User: The target is a DUF1934 domain-containing protein from Ruoffia.

Target sequence: MQRKNIYLEVDQKIRYHKQAHKDEWLLETKGELVDLKTFSKISYVDREDIPIEVKWYTQRDAGHLIAEIKQPQYTLTFNPSKQTYTFYMTPQGLWELAVETEKVQFSETETGVKLMIQYQVLINEEPLGDYEFQLHYRN

Starting minibinder: MSELEKELYELFDILMRLYPNMKNRKSRRKYRRYLRRFIRLAEKIIKEKKKKKKDDGDDDDDEKKIAEIKEMLRIALALYIARQLPPV

This is the structural model for those sequences.
């Protein structure tokens, strides 16, 4: 079994396109790593007790990474070679969101491992903002 | 400018002040409550201007106002969605 308890640092950033504003936040927590030949997955709980799963794998014929961030209500899929889509419930109804992925990068650091995802979210082809998700983990 | 339009601009101003501070569930819920009021009022004003346009037949100022209100709606909803998507 390839299950390990890990220490996580999750750093997230948003740069909004319609307003001169940026957000950044850091979460330090414990989680579980599942490491298989076909994918890796990290499970943790965010600041509001929502279970989060982050999964990544190499796309077989293309050689680049694909990632997913899964929550109970929706999943964001990150594919650098094409847009992906999810539905999101708003006060005005259900909206289709497009995800344009700039980069999914996996690297080793001095203290552990880093997964980085850079992306945009769009509604009707108009970007909402620039996003960056960074996950550092160690045993 | 009508009383309803003044209220709409006030609600939009409130939303623009609230969105940078949606740091937790309580503040995000507060934004959502004002957003619902804003949506209802915006839709009411648009509907009333379209009804008035049918009666009058030609009112370019109402078309410009409707476009402005639709853009404010889009901005307010976009900021809500943009902040809600990533895990916290």
């Amino acid at each position: 079994m390839q299950r390990k308890n890990i220490y996580l640092e999750v750093d997230q950033k948003i740069r909004y396109h319609k307003q001169a504003h940026k957000d950044e936040w850091l979460l330090e927590t414990k989680g579980e790593l599942v490491d298989l030949k076909t994918f890796s997955k990290i499970s943790y709980v965010d600041r509001e007790d929502i279970p989060i799963e982050v999964k990544w794998y190499t796309q077989r014929d293309a050689g680049h990474l694909i990632a997913e961030i899964k929550q109970p209500q929706y999943t964001l899929t990150f594919n650098p070679s094409k847009q992906t889509y999810t539905f999101y419930m708003t006060p005005q109804g259900l909206w289709e969101l497009a995800v344009e992925t700039e980069k999914v990068q996996f690297s080793e650091t001095e203290t552990g491992v880093k997964l980085m995802i850079q992306y945009q979210v769009l509604i009707n082809e108009e970007p909402l903002g620039d996003y960056e998700f960074q996950l550092h983990y160690r045993n | 400018m009508s009383e309803l339009e003044k209220e709409l601009y006030e609600l939009f101003d409130i939303l623009m002040r609230l969105y940078p501070n949606m740091k937790n569930r309580k503040s995000r819920r507060k934004y959502r409550r004002y957003l619902r009021r804003f949506i209802r009022l915006a839709e009411k004003i648009i509907k009333e201007k379209k009804k008035k346009k049918k009666d009058d037949g030609d009112d370019d100022d109402d078309e410009k106002k409707i476009a402005e209100i639709k853009e404010m709606l889009r901005i307010a909803l976009a900021l809500y969605i943009a902040r809600q998507l990533p895990p916290v």

Reply: All structures and binding effects here are computed predictions, not measurements.

User: What does P20I/R28M/E43R do to the binder?

Reply: Predicted binding is much weaker. In the starting design, R28 forms a salt bridge with target E48, while P20 and E43 only graze target H21 and Q92. Methionine cannot make that bridge, but the mutant has no reliable placement, so the cause is unclear.

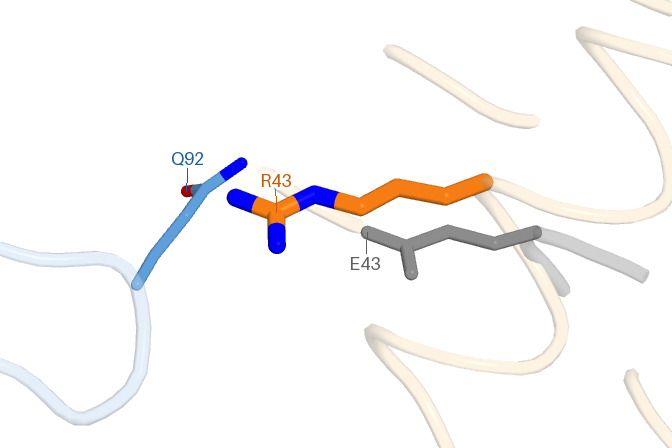
E43R beside target Q92, with the old side chain gray, the new one orange and target residues blue. Only one of the repeated predictions is pictured each time, with dashes for its possible hydrogen bonds; the text goes by what most predictions agree on, which may be fewer bonds.

User: And E43Y/L79K?

Reply: Predicted affinity falls sharply, again without a dependable model of the complex. L79, in helix 3, originally rests against target Q19. A charged lysine may suit that spot poorly, though the tyrosine near target Q92 could also be responsible.

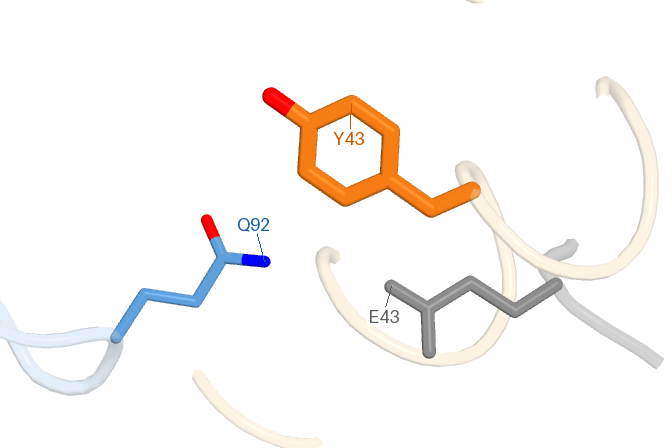
E43Y near target Q92.

User: What about R25A/R28K, in helix 2?

Reply: Predicted binding is weaker. Both arginines engage target E48. A25 keeps only a backbone hydrogen bond to it, and K28, though still positive, loses the salt bridge. That looser hold may explain the decline.

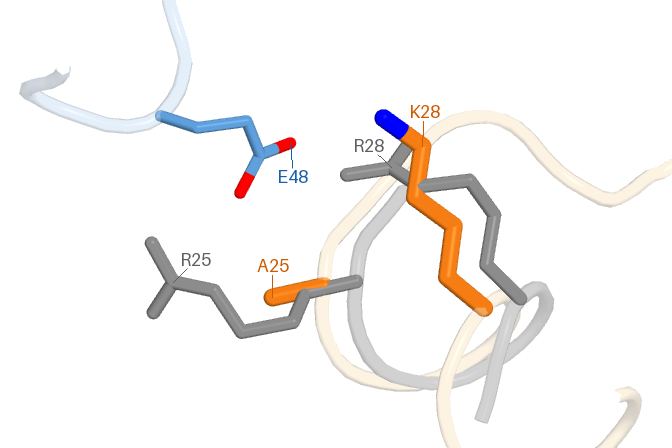
R25A and R28K with target E48.

User: How does Y19A/A76S/V88Q fare?

Reply: Predicted affinity rises greatly, making this the running best. At the binder's C-terminus, Q88 keeps a backbone hydrogen bond to target D46 and adds one to W25, though the one to R47 goes. A19 largely withdraws from target Q19 and H21, and position 76 makes no lasting contact either way. A polar end may suit the target's charged D46 to E48 stretch, but no substitution can be credited alone.

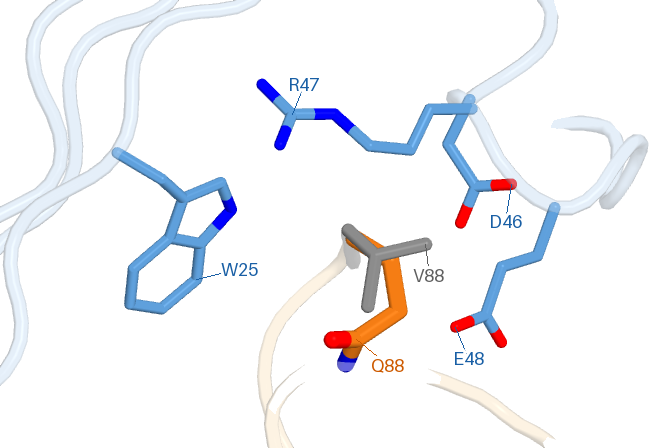
V88Q among target W25, D46, R47 and E48.

User: Building on that, what does Y9E/R83Y do?

Reply: It lowers predicted affinity. Position 9 stays off the interface. In helix 3, R83 pairs with target D23 and lies against W25, whereas the neutral tyrosine only skims them. Binder R25 also lets go of target E48, so either loss could matter.

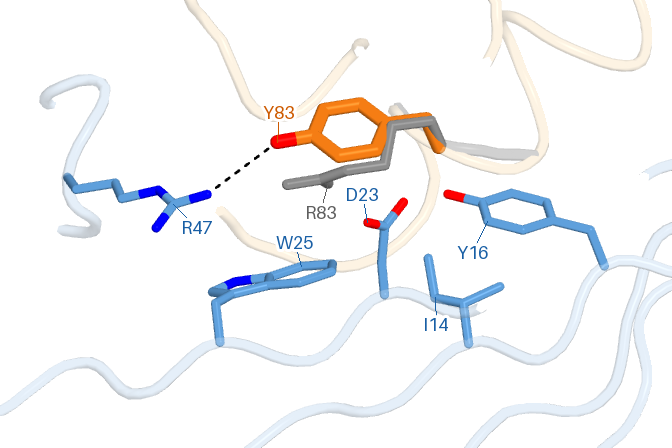
R83Y with target I14, Y16, D23, W25 and R47.

User: And R25K/R36V/R83Y?

Reply: Binding is predicted to be weaker than for the running best. Y83 now meets target Y16 and hydrogen-bonds to H21, but the D23 salt bridge is gone. K25 touches target E48 without arginine's hydrogen bonds, while V36 preserves the contact with target P91. The lost polar interactions are plausible causes.

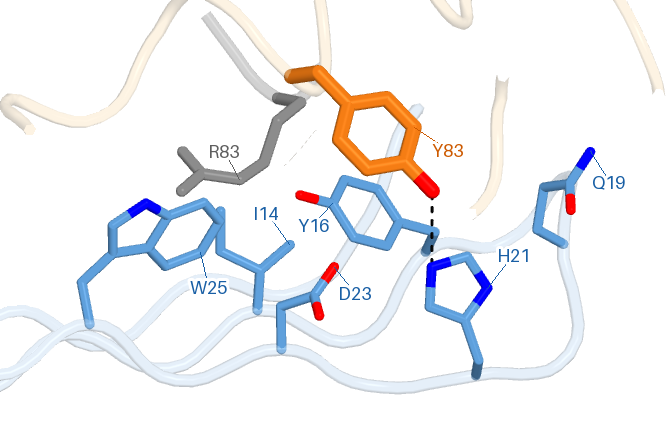
R83Y with target Y16, H21, D23 and W25.

User: What happens with R28H/P87K?

Reply: Predicted affinity drops steeply. P87, in the binder's tail, sits against target I52 and I69 and makes a backbone hydrogen bond to Q12. Lysine gives all that up and merely brushes target D46, suggesting a poor match for this nonpolar spot. H28 also loses the bridge to target E48.

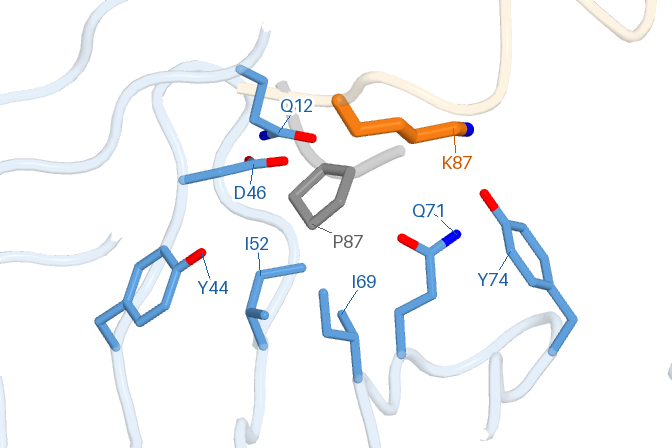
P87K with target Q12, D46, I52 and I69.

User: How about P20K/R74L/R83Y?

Reply: Predicted binding is about the same, so the running best stays. Y83 touches target W25 but lacks the D23 bridge, and K20 keeps contact with target Q19 but not H21. L74 removes a positive charge near target K18 and leans on E126. Relieving that repulsion might offset the losses.

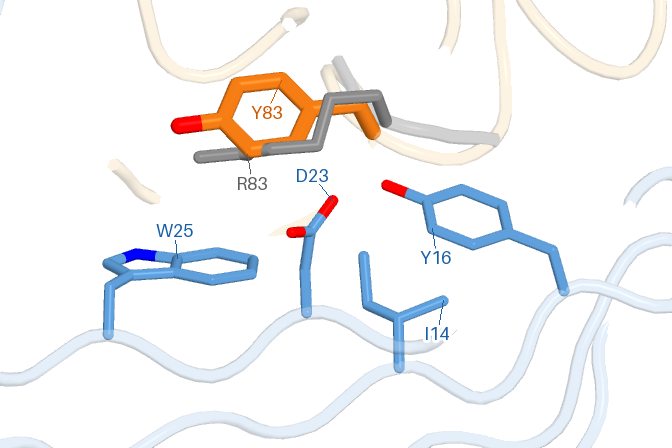
R83Y with target I14, Y16, D23 and W25.

User: And I39V/A78G/L85M?

Reply: Predicted affinity hardly moves, and nothing is carried forward. M85 retains leucine's backbone hydrogen bonds to target Q71 and Y74 and most of its hydrophobic neighbors, apart from V121. V39 still meets target P91, and G78, like alanine, grazes target L128. These conservative substitutions appear to be tolerated.

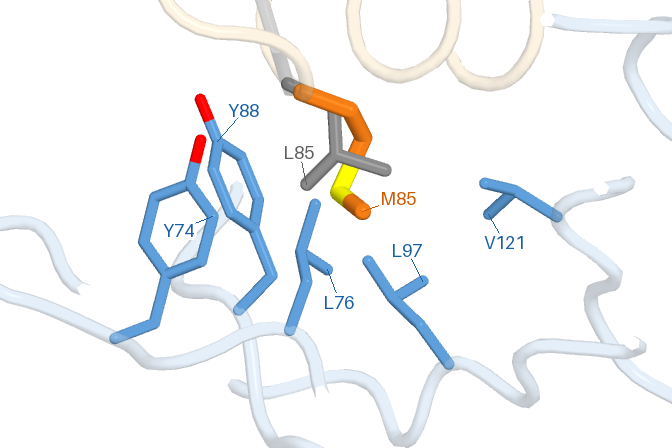
L85M among target Y74, L76, Y88, L97 and V121.

User: What does L73Y/R83K give?

Reply: Weaker predicted binding, even though Y73 gains a hydrogen bond to target Q92. K83 keeps the bridge to target D23 but leaves W25, so arginine's flat end may offer more than charge. Binder I81 also loses target W95, which complicates that reading.

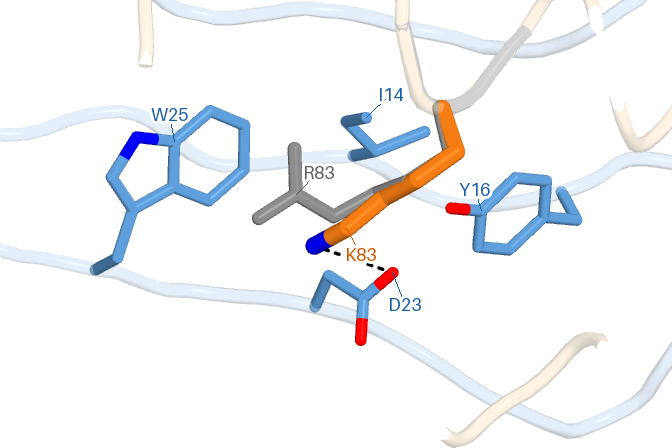
R83K with target I14, Y16, D23 and W25.

User: What about P20N/A82W/P87W?

Reply: Predicted affinity falls a long way, and the binder's position becomes uncertain. In the running best, P20 touches target Q19 and H21, A82 nestles against Y16 and L128, and P87 against I52 and I69. Tryptophan may be too bulky at either of the latter sites.

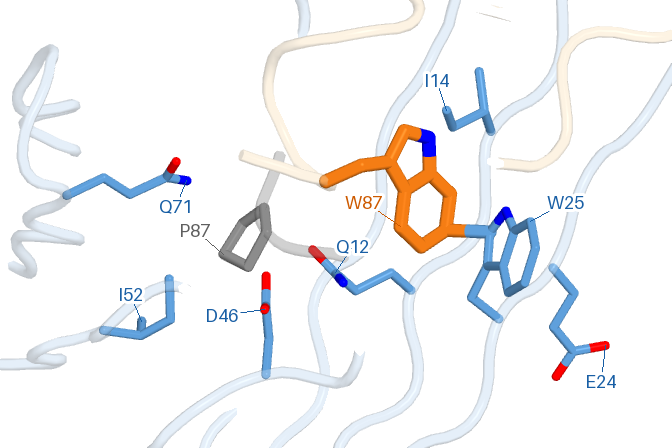
P87W with target Q12, I14, W25, D46 and I52.

User: And R36V/R74L?

Reply: Predicted binding is stronger, and this becomes the running best. V36 touches target P91 just as arginine does. L74 only lightly meets target I123 and E126, but removes the like charge near K18. Both substitutions appear earlier alongside R83Y without a gain, which fits R83 being useful, though their separate shares remain unknown.

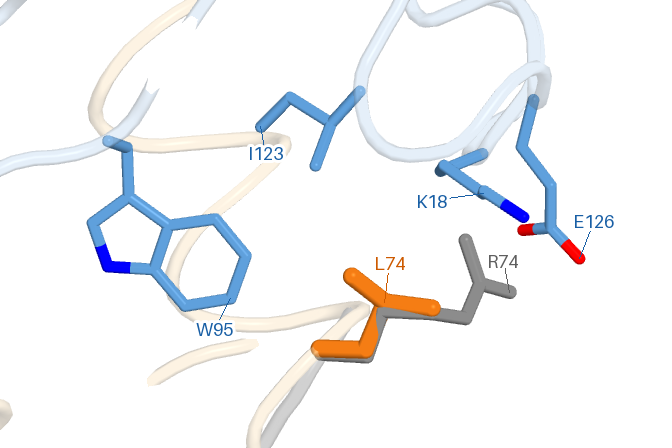
R74L with target K18, W95, I123 and E126.

User: From there, how does A78K/Q84N do?

Reply: Predicted affinity rises, so both substitutions join the running best. Where alanine hardly reaches the target, K78 lays its hydrocarbon stem along target I123 and L128 and forms a salt bridge with E126. N84 loses glutamine's backbone hydrogen bond to target Y74. The contacts point toward lysine, though it is not tested alone.

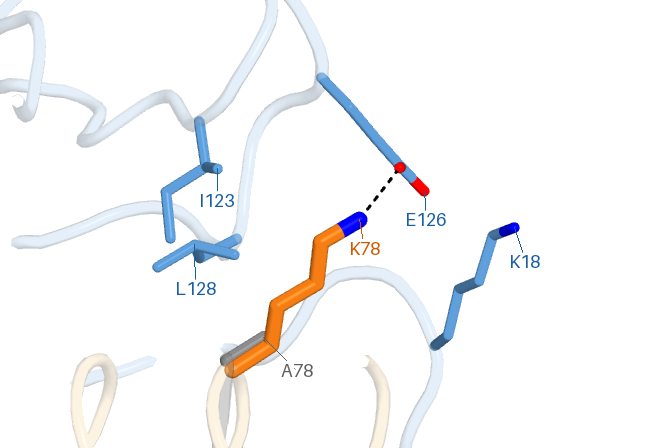
A78K with target K18, I123, E126 and L128.

User: What about R28L/E43R/L85V?

Reply: Predicted binding is essentially unchanged, and the running best stands. L28 loses the bridge to target E48, but R43 hydrogen-bonds to the target's Q92 backbone and binder R25 pairs with target D49, perhaps compensating. V85 gives up target Q71 and L76 while staying against Y74, Y88, L97 and V121. R28 therefore seems dispensable in this setting.

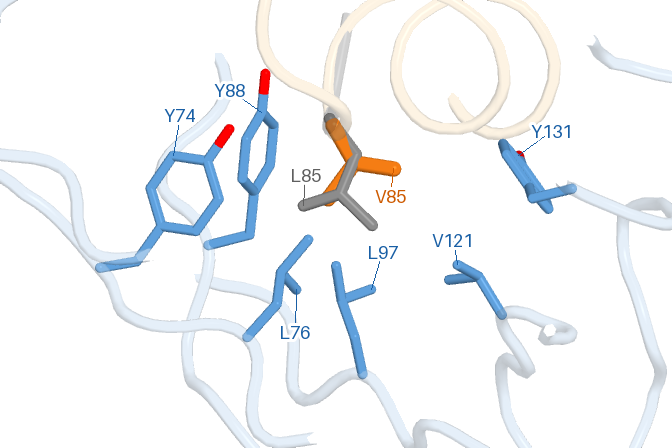
L85V among target Y74, L76, Y88, L97 and V121.

User: And K23I/R25A/I81D?

Reply: Predicted binding is far weaker, with no trustworthy arrangement of the complex. I81 normally sits among target Y88, T90, W95, L97, I123 and L128, where burying a negative charge would probably be costly. The mutant also removes the binder side chains that bridge to target D23 and touch E48, so the cause may be shared.

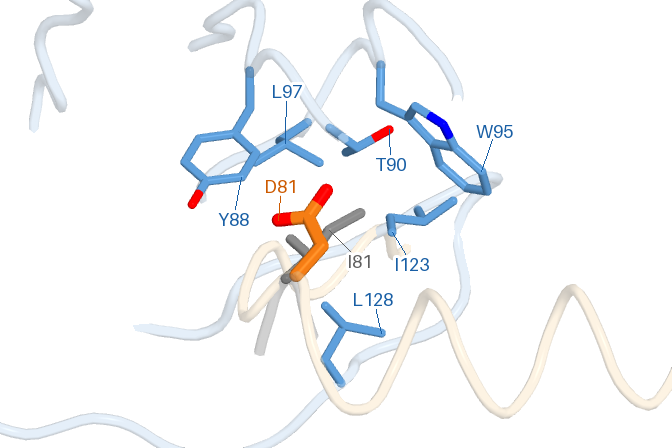
I81D laid onto the earlier design's pose, among target Y88, T90, W95, L97, I123 and L128.

User: How does R25N/R28Y/P87E fare?

Reply: There is a large fall in predicted affinity. N25 still touches target E48, but Y28 does not. E87 gains hydrogen bonds to target Q12 and Y44, yet loses I69 and puts a charge beside I52. Every mutant replacing P87 fares badly, suggesting that its compact, rigid ring matters, although each carries other substitutions.

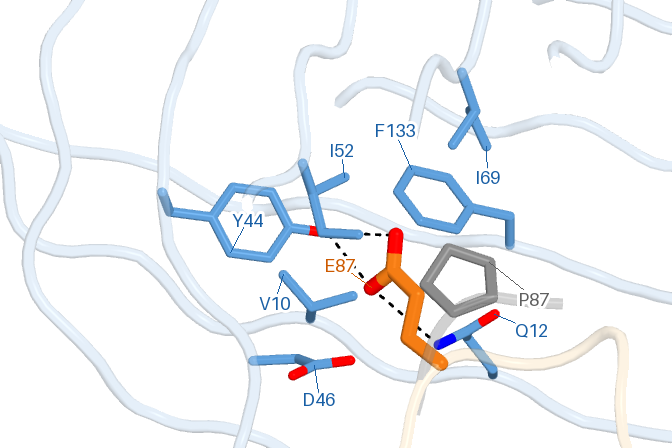
P87E with target Q12, Y44, I52 and I69.

User: What does L77Y/I81Y do?

Reply: It makes predicted binding much weaker. Y81 retains only target Y88 from isoleucine's hydrophobic cluster, and Y77 trades target Q92 for T90 while keeping W95. Binder R32, L35 and V36 all lose target P91, as though the larger rings push the helices out of place.

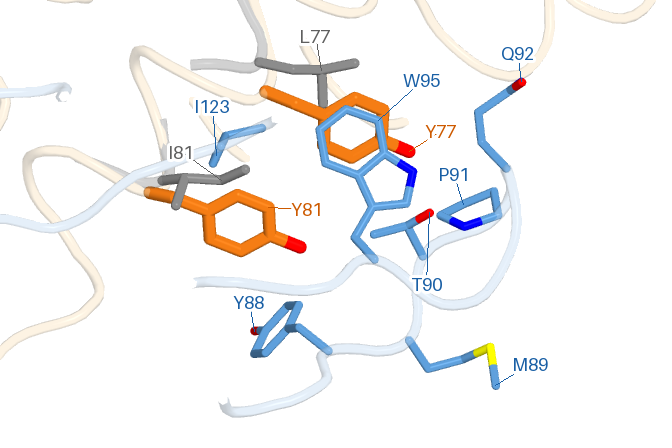
I81Y and L77Y with target Y88, T90, P91, Q92, W95 and I123.

User: And L74F/A82P?

Reply: Predicted affinity falls heavily, and no clear binding mode emerges. Beforehand, L74 touches target W95, while A82 fits against Y16 and L128 and hydrogen-bonds through its backbone to Y131. Proline could distort helix 3 and disturb that bond, though phenylalanine's bulk may contribute.

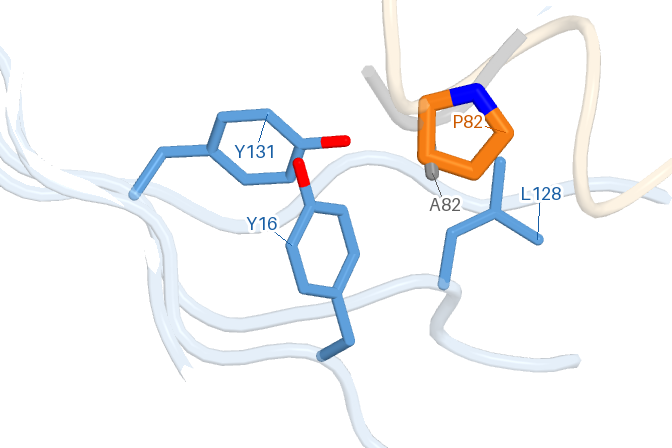
A82P with target Y16, L128 and Y131.

User: Which design is best overall, and what does this target want?

Reply: The best carries Y19A/R36V/R74L/A76S/A78K/Q84N/V88Q. Its predicted binding is much stronger than the starting design's, and its interface is modelled with confidence.

Final sequence: MSELEKELYELFDILMRLAPNMKNRKSRRKYRRYLVRFIRLAEKIIKEKKKKKKDDGDDDDDEKKIAEIKEMLLISLKLYIARNLPPQ

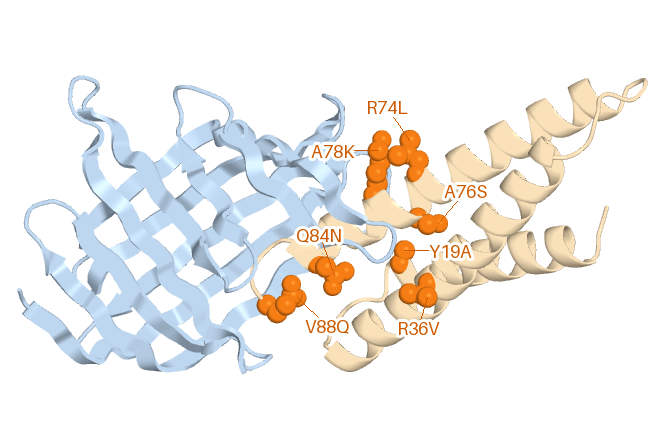
The final complex, with the target pale blue, the binder pale orange and side chains that differ from the start as orange spheres.

The predictions favor a hydrophobic core built from the binder's third helix and tail: isoleucine at 81 against target Y88, W95 and L97, small alanine at 82 beside Y16 and L128, and proline at 87 against I52 and I69. Position 85 accepts leucine, methionine or valine. Helix 2 adds contacts around target P91.

Around that core, they favor lysine at binder position 78 for target E126, arginine at 83 for D23 and W25, uncharged leucine at 74, and glutamine at 88. Binder R25 and R28 suit target E48, although R28 appears replaceable when other contacts form. The predictions disfavor charged or large aromatic side chains at 81 and 87, and tryptophan or proline at 82, with the caution that each of these comes combined with other substitutions.